# Sequence changes in a minibinder against ribosomal protein uL30

The target is large ribosomal subunit protein uL30 from Nitrososphaerota.

Target sequence: MLSMACLLVVRLRGTVNVPHWAEMTLRLLNLHKRFSATLVADTPSIKGMLKRVKDYVAWSPVDAELIKELLEKRGKVSRRKRLTLEDVKKLGFEDFASLAASLAEGKVSLNKLKKIKPFFALHPPRGGFQASSRRLYEDGLLGENPELPKLVLKML

Starting minibinder sequence: DDEEEEEREFRRELREFRRELFRTLRRARRALRRPGGFTPRERREFRREFDRLEFKFYDLKLYYEEHFDDDDDEELDYLEYELERFEELLYQ

Predicted starting complex, target first:
């Protein structure tokens, strides 16, 4: 690990003109629909997958504070059930902050936690995008993008 | 039944969205048929209209996902696809 242990990934492109191989990779990342977000380990294998789909996603290192916001505001046990403090305690964590810290440190993986959906469904940012969702950072939003955490805060 | 009433209200709102989307799409496509396509003013205006429609659509989609048990909805999928196609017109 040459950086933070956890990456935030957001799917910014939908299904139009997406080749099959890209949809397969996005599915493996649990990014089935536009504006889905997930948390993945910062490993060479995962970065290889992200590079293959860089024209469809944005990613950035993420800290525990933003992960906590994602869990509290968009965390789901099922489609209709929000993630609660009781659910977090059943997973063995004292509170949302401790779960977020474990995710940020790479001690647990979102997709391996039982009874939590392995993705977050986000809303388009209030006020729209300030850069192109079809071009790479710095000309747009896609790919490795250090501004992604600020964008995601507008999508909660 | 409250759930049936919620679904009827959702479908009414979705139909209203659908009408607005296609009315706007027809205007955008008509503008693109002219030589030169969109003027800079038209492009900015249609971008703003698209952003508003996209925001409203995801309000409806997230509401559906939170309040109904079905994983998929054909009308939502269709309208999502059409929104993506509308955005593509803005990059021509």
């Amino acid at each position: 690990m040459l950086s933070m242990a956890c990456l935030l990934v957001v799917r910014l492109r939908g299904t139009v003109n997406v080749p099959h191989w890209a949809e397969m990779t996005l599915r493996l990342l649990n990014l089935h629909k536009r504006f889905s977000a997930t948390l993945v380990a910062d490993t060479p294998s995962i970065k290889g997958m992200l590079k293959r789909v860089k024209d469809y996603v944005a990613w950035s290192p993420v800290d525990a504070e933003l992960i906590k916001e994602l869990l509290e505001k968009r965390g789901k046990v099922s489609r209709r059930k929000r993630l609660t403090l009781e659910d977090v305690k059943k997973l063995g964590f004292e509170d949302f902050a401790s779960l977020a810290a474990s995710l940020a440190e790479g001690k647990v993986s979102l997709n391996k936690l039982k009874k939590i959906k392995p993705f977050f469904a986000l809303h388009p940012p209030r006020g729209g995008f300030q850069a192109s969702s079809r071009r790479l950072y710095e000309d747009g939003l896609l790919g490795e993008n250090p501004e992604l955490p600020k964008l995601v805060l507008k999508m909660l | 039944d409250d759930e049936e009433e919620e679904e009827r209200e959702f479908r009414r709102e979705l139909r209203e969205f659908r009408r607005e989307l296609f009315r706007t799409l027809r205007r955008a496509r008509r503008a693109l048929r002219r030589p030169g396509g969109f003027t800079p003013r038209e492009r900015r205006e249609f971008r703003r209209e698209f952003d508003r429609l996209e925001f409203k659509f995801y309000d409806l989609k997230l509401y559906y996902e939170e309040h109904f048990d079905d994983d998929d909805d054909e009308e939502l999928d269709y309208l999502e696809y059409e929104l993506e196609r509308f955005e593509e017109l803005l990059y021509q």

All structures and outcomes described here are predictions from a model, and none has been tested by experiment.

## F55Y and K61N

Each design is compared with its parent sequence, the best so far, which is initially the starting binder. In the binder's helix 2, F55 rests against target H123 and R126, and K61 lies near the similarly charged target K33. Together, F55Y and K61N are predicted to make the binder less potent than its parent.

The model finds no reliable placement for this design, so contacts cannot explain the loss. Neither change is kept.

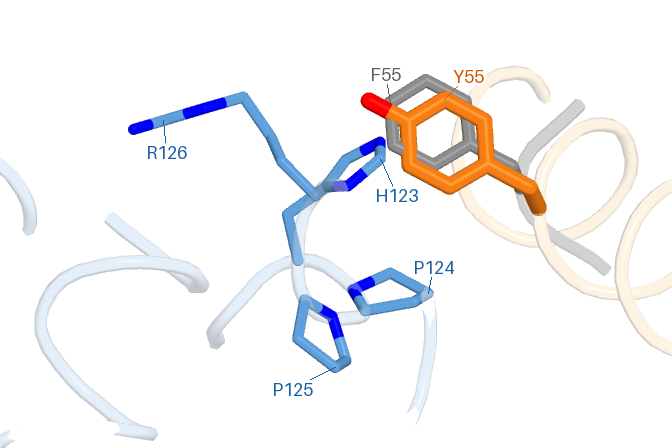
F55Y beside target H123, P124, P125 and R126, with the old side chain gray, the new one orange and target residues blue. Here and below, any dashes link polar atoms that lie close in one sampled model; the text goes by what most predictions agree on, which may be fewer bonds.

## E66K and E88D

Binder E66, in helix 2, grazes target K76, R79, R80 and R82, while E88, in helix 3, touches target V16 and forms a salt bridge with R134. With E66K and E88D, predicted binding deteriorates.

D88 keeps the bridge but loses V16, plausibly because aspartate is shorter. K66 only brushes target R80, and backbone hydrogen bonds to R79 and R80 disappear. Either change could be responsible, and both are dropped.

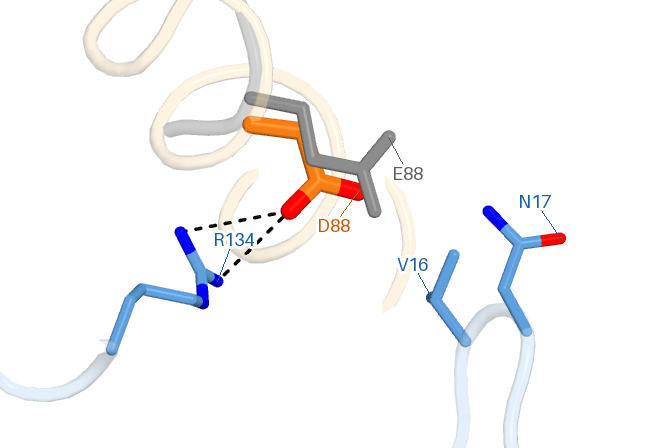
E88D with target V16, N17 and R134.

## D71N

D71, in the binder loop between helices 2 and 3, forms a salt bridge with target R79. The model suggests that D71N leaves recognition of the target about the same.

The neutral N71 scarcely reaches R79, and backbone bonds to target R79 and R80 are lost. However, binder D72 takes over the bridge and E65 also meets R79, which may compensate. The parent sequence stands.

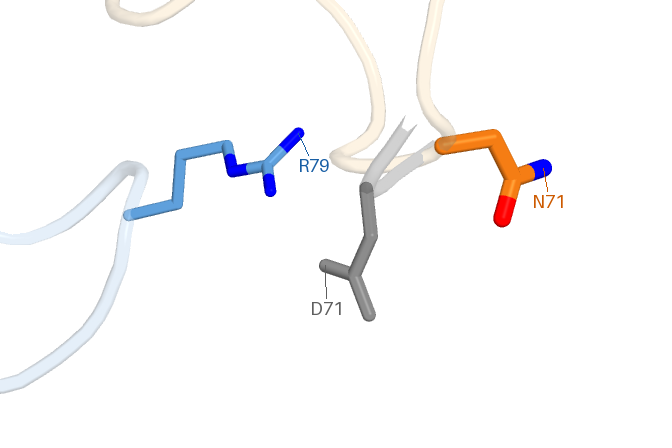
D71N beside target R79.

## D59L and E88D

D59, in the binder's helix 2, hydrogen-bonds to target H123, and binder E88 engages target V16 and R134. The variant carrying D59L and E88D is expected to bind more weakly than the parent sequence.

No dependable complex emerges. A leucine side chain cannot hydrogen-bond to histidine, which may matter, but its effect cannot be separated from that of E88D. Both are discarded.

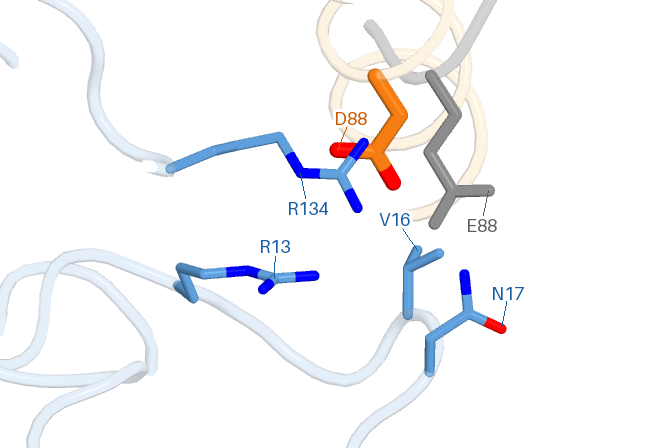
E88D among target R13, V16, N17 and R134.

## K61Q and E88I

K61Q removes the binder's positive charge near target K33, and E88I replaces the glutamate that meets target V16 and R134. Computed binding stays roughly level.

Q61 makes no lasting contact, while I88 lies against V16 and R134. Binder E84 now bridges to R134 and bonds to the target G14 backbone, perhaps making a charge at position 88 dispensable. Some contacts with target F35 and R79 are lost, and the parent sequence is retained.

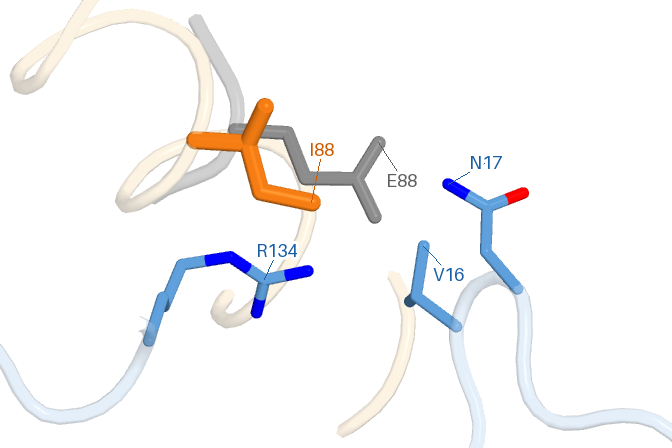
E88I with target V16, N17 and R134.

## F55Y and D59T

Binder F55 lies against target H123 and R126, and D59, one helical turn along, hydrogen-bonds to the same histidine. Combining F55Y with D59T is likely an improvement in predicted binding.

Y55 keeps both contacts and adds target P125. T59 retains a hydrogen bond to H123 and adds another involving the backbone, while binder D51 settles against target G127 and G128. The pair appears to seat helix 2 more closely along this target loop, and the design becomes the parent sequence.

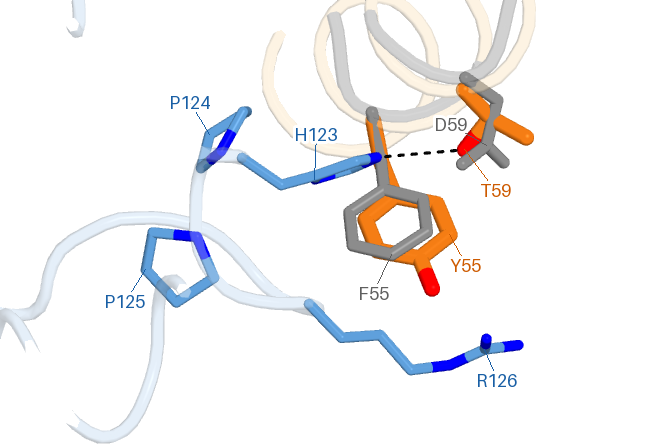
F55Y and D59T alongside target H123, P124, P125 and R126.

## T59D and E65M

In the binder's helix 2, T59 hydrogen-bonds to target H123, whereas E65 only skims target R79 and R80. T59D and E65M are predicted to render the binder less potent than its parent.

D59 still bonds to H123, but the backbone bond vanishes, along with the contacts to target P125, G127 and G128. M65 makes only glancing contacts. This suggests that Y55 needs threonine at position 59 for the closer fit, although methionine may share the blame. Neither change is kept.

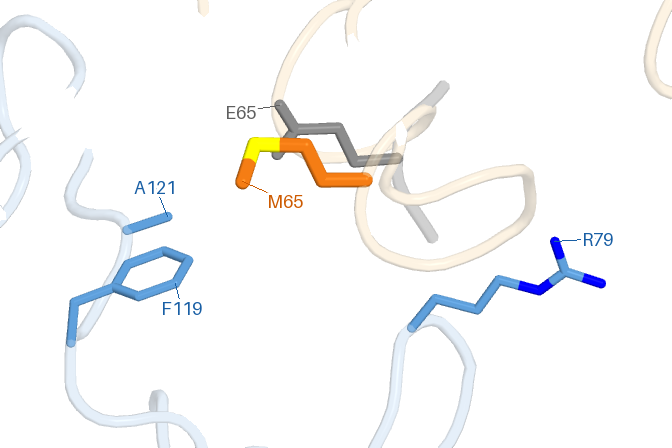
E65M near target R79, F119 and A121.

## Y58V and K61W

Y58, in the binder's helix 2, nestles against target F35, H123 and P124, and binder K61 sits near target K33. Under Y58V and K61W, modelled binding deteriorates sharply.

V58 reaches F35 and P124 but not H123, and binder T59 loses its backbone bond to that histidine. Contacts with target P125 and G127 also go, although W61 lies against K33. Valine is probably too small to replace the ring, but the tryptophan may also cost something. The design is set aside.

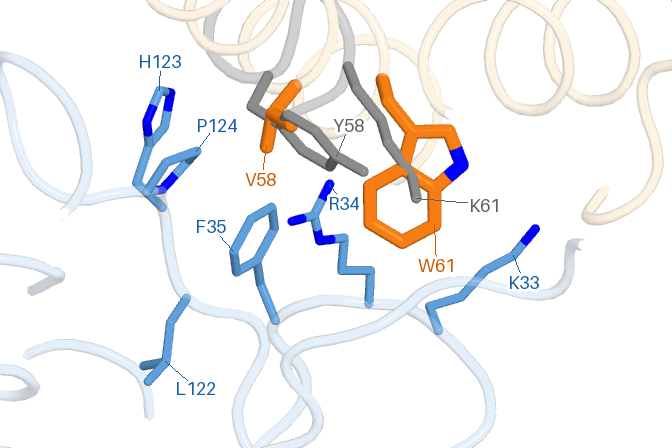
Y58V and K61W with target K33, F35, H123 and P124.

## Y58F and E65Q

Y58F removes the hydroxyl from the binder ring that touches target F35, H123 and P124, and E65Q neutralizes a residue at the fringe of target R79 and R80. The model suggests that the pair greatly hinders recognition.

Like valine, F58 keeps F35 and P124 but loses H123, while Q65 remains peripheral. The hydroxyl may therefore matter, though binder E54 also loses target P124, and binder E66 its bridge to target K76. The parent sequence stands.

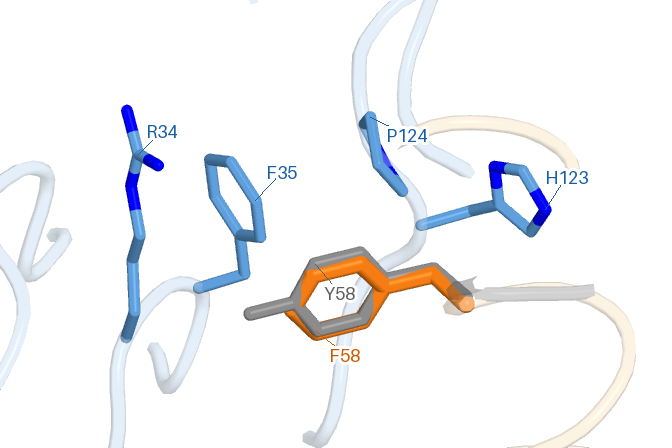
Y58F among target R34, F35, H123 and P124.

## T59I and E88W

Binder T59 hydrogen-bonds to target H123, and binder E88 pairs with target R134. The T59I and E88W variant is expected to bind far more weakly than the parent sequence.

Its position on the target is uncertain. Isoleucine lacks threonine's hydroxyl and tryptophan may be too bulky beside R134, but these are chemical inferences only. Both changes are dropped.

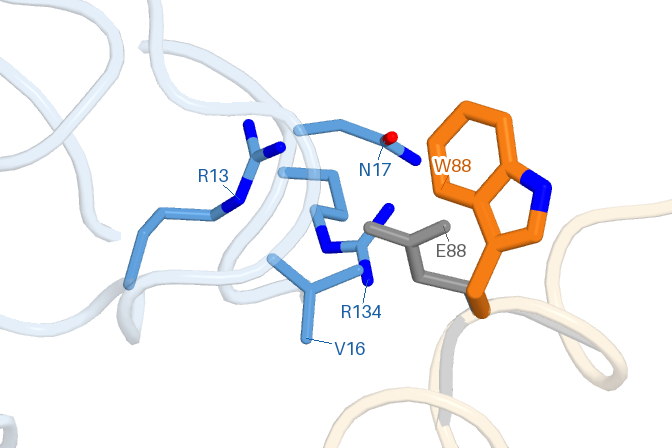
E88W, overlaid on the parent's pose, with target R13, V16, N17 and R134.

## Y64F and E88A

Y64F alters a helix 2 residue that hardly meets target R79, and E88A truncates the binder glutamate paired with target R134. Predicted binding falls steeply.

F64 stays marginal, A88 scarcely reaches R134, and the more distant contacts with target P125, G127 and G128 disappear. Lost bulk at position 88 is a plausible cause, though this design does not isolate it. Neither change is carried forward.

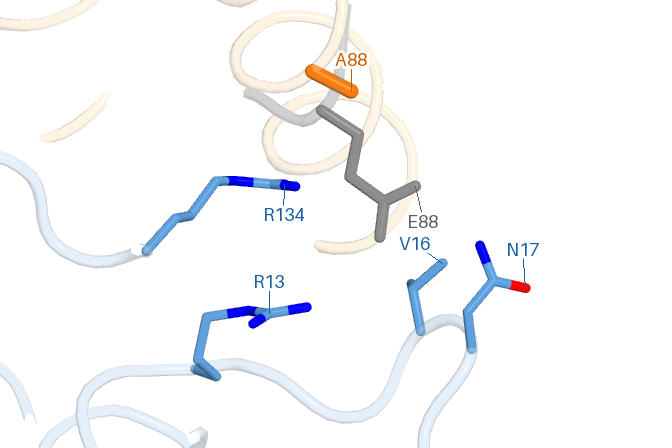
E88A with target R13, V16, N17 and R134.

## F68Y and Y91N

F68, in the binder loop, grazes target R79 and R80. Binder Y91, in helix 3, bonds to the backbone of target S133 and leans on R134. F68Y with Y91N is likely a large setback for modelled binding.

The model settles on no trustworthy arrangement, so the cause is unclear, although losing the ring beside R134 is one candidate. The parent sequence is retained.

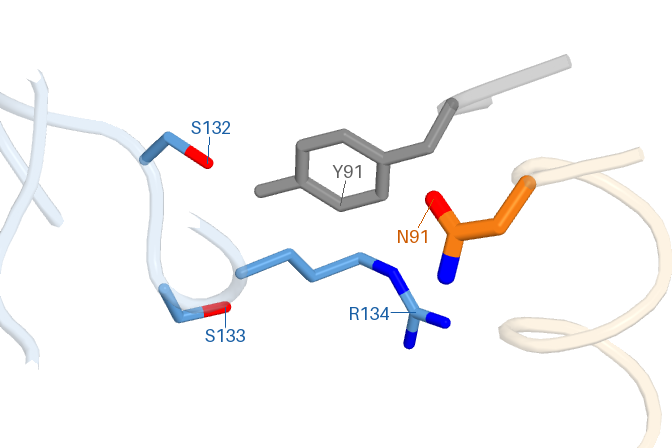
Y91N beside target S132, S133 and R134.

## Y91F

Y91F removes only the hydroxyl from the binder tyrosine that meets target S133 and R134. It is predicted to leave the binder about as potent as its parent.

F91 gives up the hydrogen bond but rests against target S132 and R134, suggesting that an aromatic ring is sufficient here. The change is not adopted.

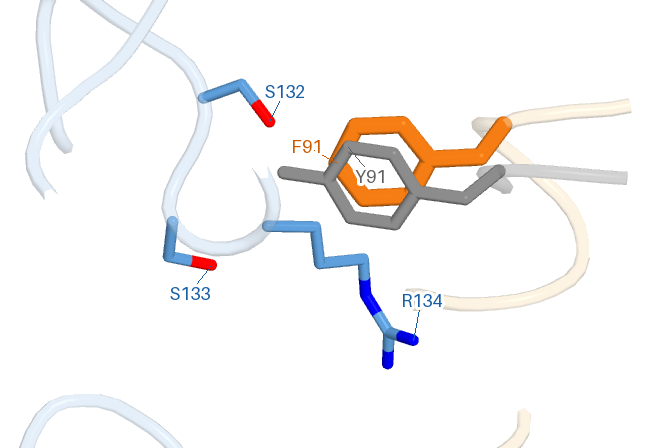
Y91F beside target S132, S133 and R134.

## Y81L and E88I

In the binder's helix 3, Y81 touches target V16 and E88 pairs with target R134. With Y81L and E88I, predicted binding improves.

L81 largely withdraws from V16, while I88 covers both V16 and R134, and binder Y91 loses its R134 contact. As in the earlier I88 design, binder E84 gains a bridge to R134 and a bond to the target G14 backbone. Isoleucine seems to supply nonpolar packing while E84 supplies charge. Since E88I brought no gain alongside K61Q, it cannot take sole credit. This design becomes the parent sequence.

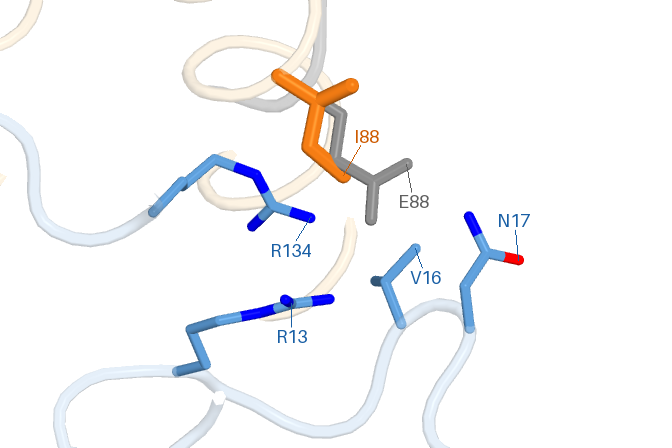
E88I among target R13, V16, N17 and R134.

## E54D and E80Q

Binder E54, in helix 2, forms a salt bridge with target R34 and touches F35 and P124. Binder E80, in helix 3, only brushes R34. The model suggests that E54D and E80Q severely hinder recognition.

No credible bound arrangement results. Aspartate may be too short to both pair and pack as glutamate does, although E80Q also removes a charge near R34. Both changes are discarded.

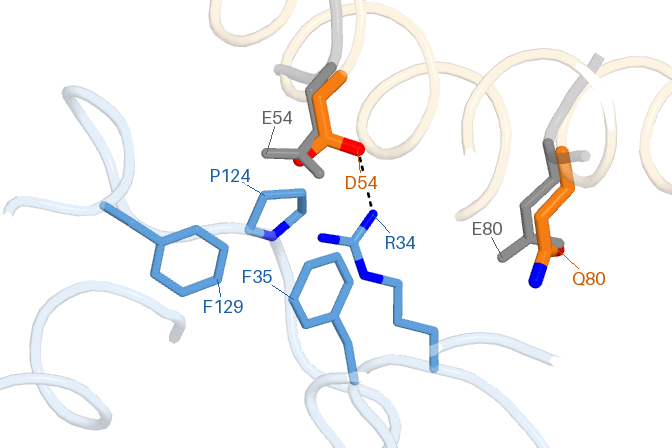
E54D and E80Q with target R34, F35, P124 and F129.

## D71E

In the current parent sequence, binder D71 makes a backbone hydrogen bond with target R79. The D71E variant is expected to bind about on par with it.

E71 merely skims target K33 and R79, and binder Y55 loses a backbone bond to target H123. As with asparagine, the side chain at this position seems to matter little. D71 stays.

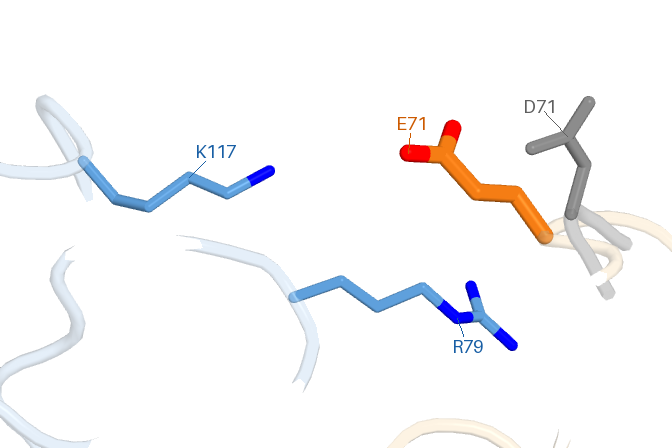
D71E near target R79 and K117.

## L62E

L62E puts a negative charge in place of a helix 2 leucine that rests against target H123. Computed binding goes up.

E62 trades that contact for a salt bridge with target R74. The new ion pair apparently outweighs both the lost packing and the loss of binder Y55's backbone bond to H123, perhaps because neighboring residues still hold the histidine. This single change is carried into the parent sequence.

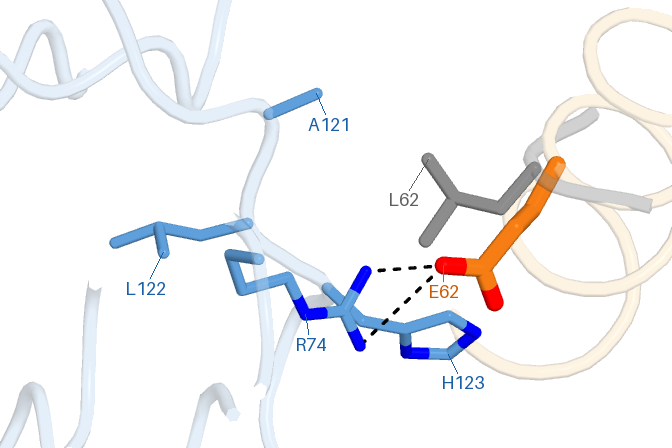
L62E with target R74, A121, L122 and H123.

## E66R and E84D

Binder E66 makes a backbone hydrogen bond with target R80. Binder E84 bonds to the backbone of target G14, T15 and V16 and bridges to R134. For predicted binding, E66R with E84D is likely neutral.

R66 preserves the backbone bond. The shorter D84 keeps its bonds to T15 and V16 but loses those to G14 and R134. New salt bridges, from binder D72 to target R79 and binder D77 to target K33, may offset this. The parent sequence stands.

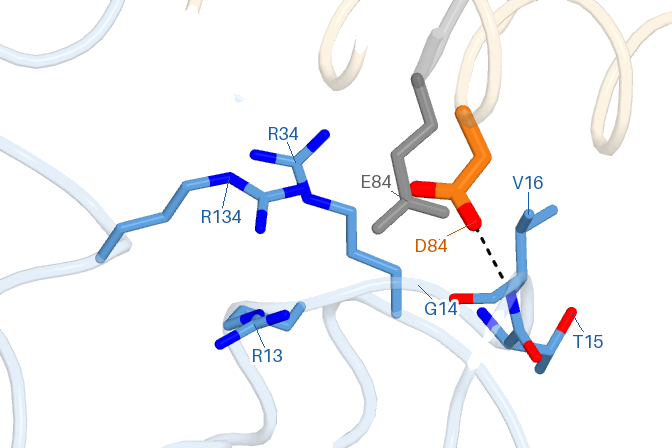
E84D with target G14, T15, V16 and R134.

## F55Y, D59T, L62E, Y81L and E88I together

The best design overall is the one completed by L62E. It carries these five changes, has a confidently modelled interface and is predicted to bind far better than the starting binder.

Final sequence: DDEEEEEREFRRELREFRRELFRTLRRARRALRRPGGFTPRERREFRREFDRLEYKFYTLKEYYEEHFDDDDDEELDYLELELERFEILLYQ

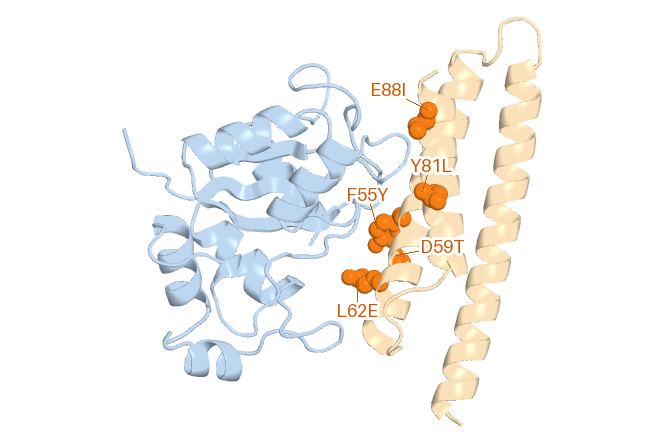
The whole final complex, with the target pale blue, the binder pale orange and side chains that differ from the start shown as orange spheres.

The predictions favor a helix 2 that fits closely along target H123 to G128. Tyrosine at binder position 55 together with threonine at 59 provides packing and hydrogen bonds, while tyrosine at 58 spans target F35, H123 and P124. Around this patch they favor glutamates that reach target arginines: binder E54 and E87 for R34, and E62 for R74.

On helix 3, the favored arrangement is an acid at position 84 facing the backbone of target G14 to V16, isoleucine at 88 against target V16 and R134 in combination with leucine at 81, and probably an aromatic ring at 91. The binder loop holds target R79 largely through backbone bonds, and its position 71 tolerates asparagine or glutamate.

The predictions argue against valine or phenylalanine at binder position 58, nonpolar residues at 59, a shorter acid at 54, asparagine at 91, and aspartate, alanine or tryptophan at 88. Each of these appears only alongside a second change, so the cautions remain inferences.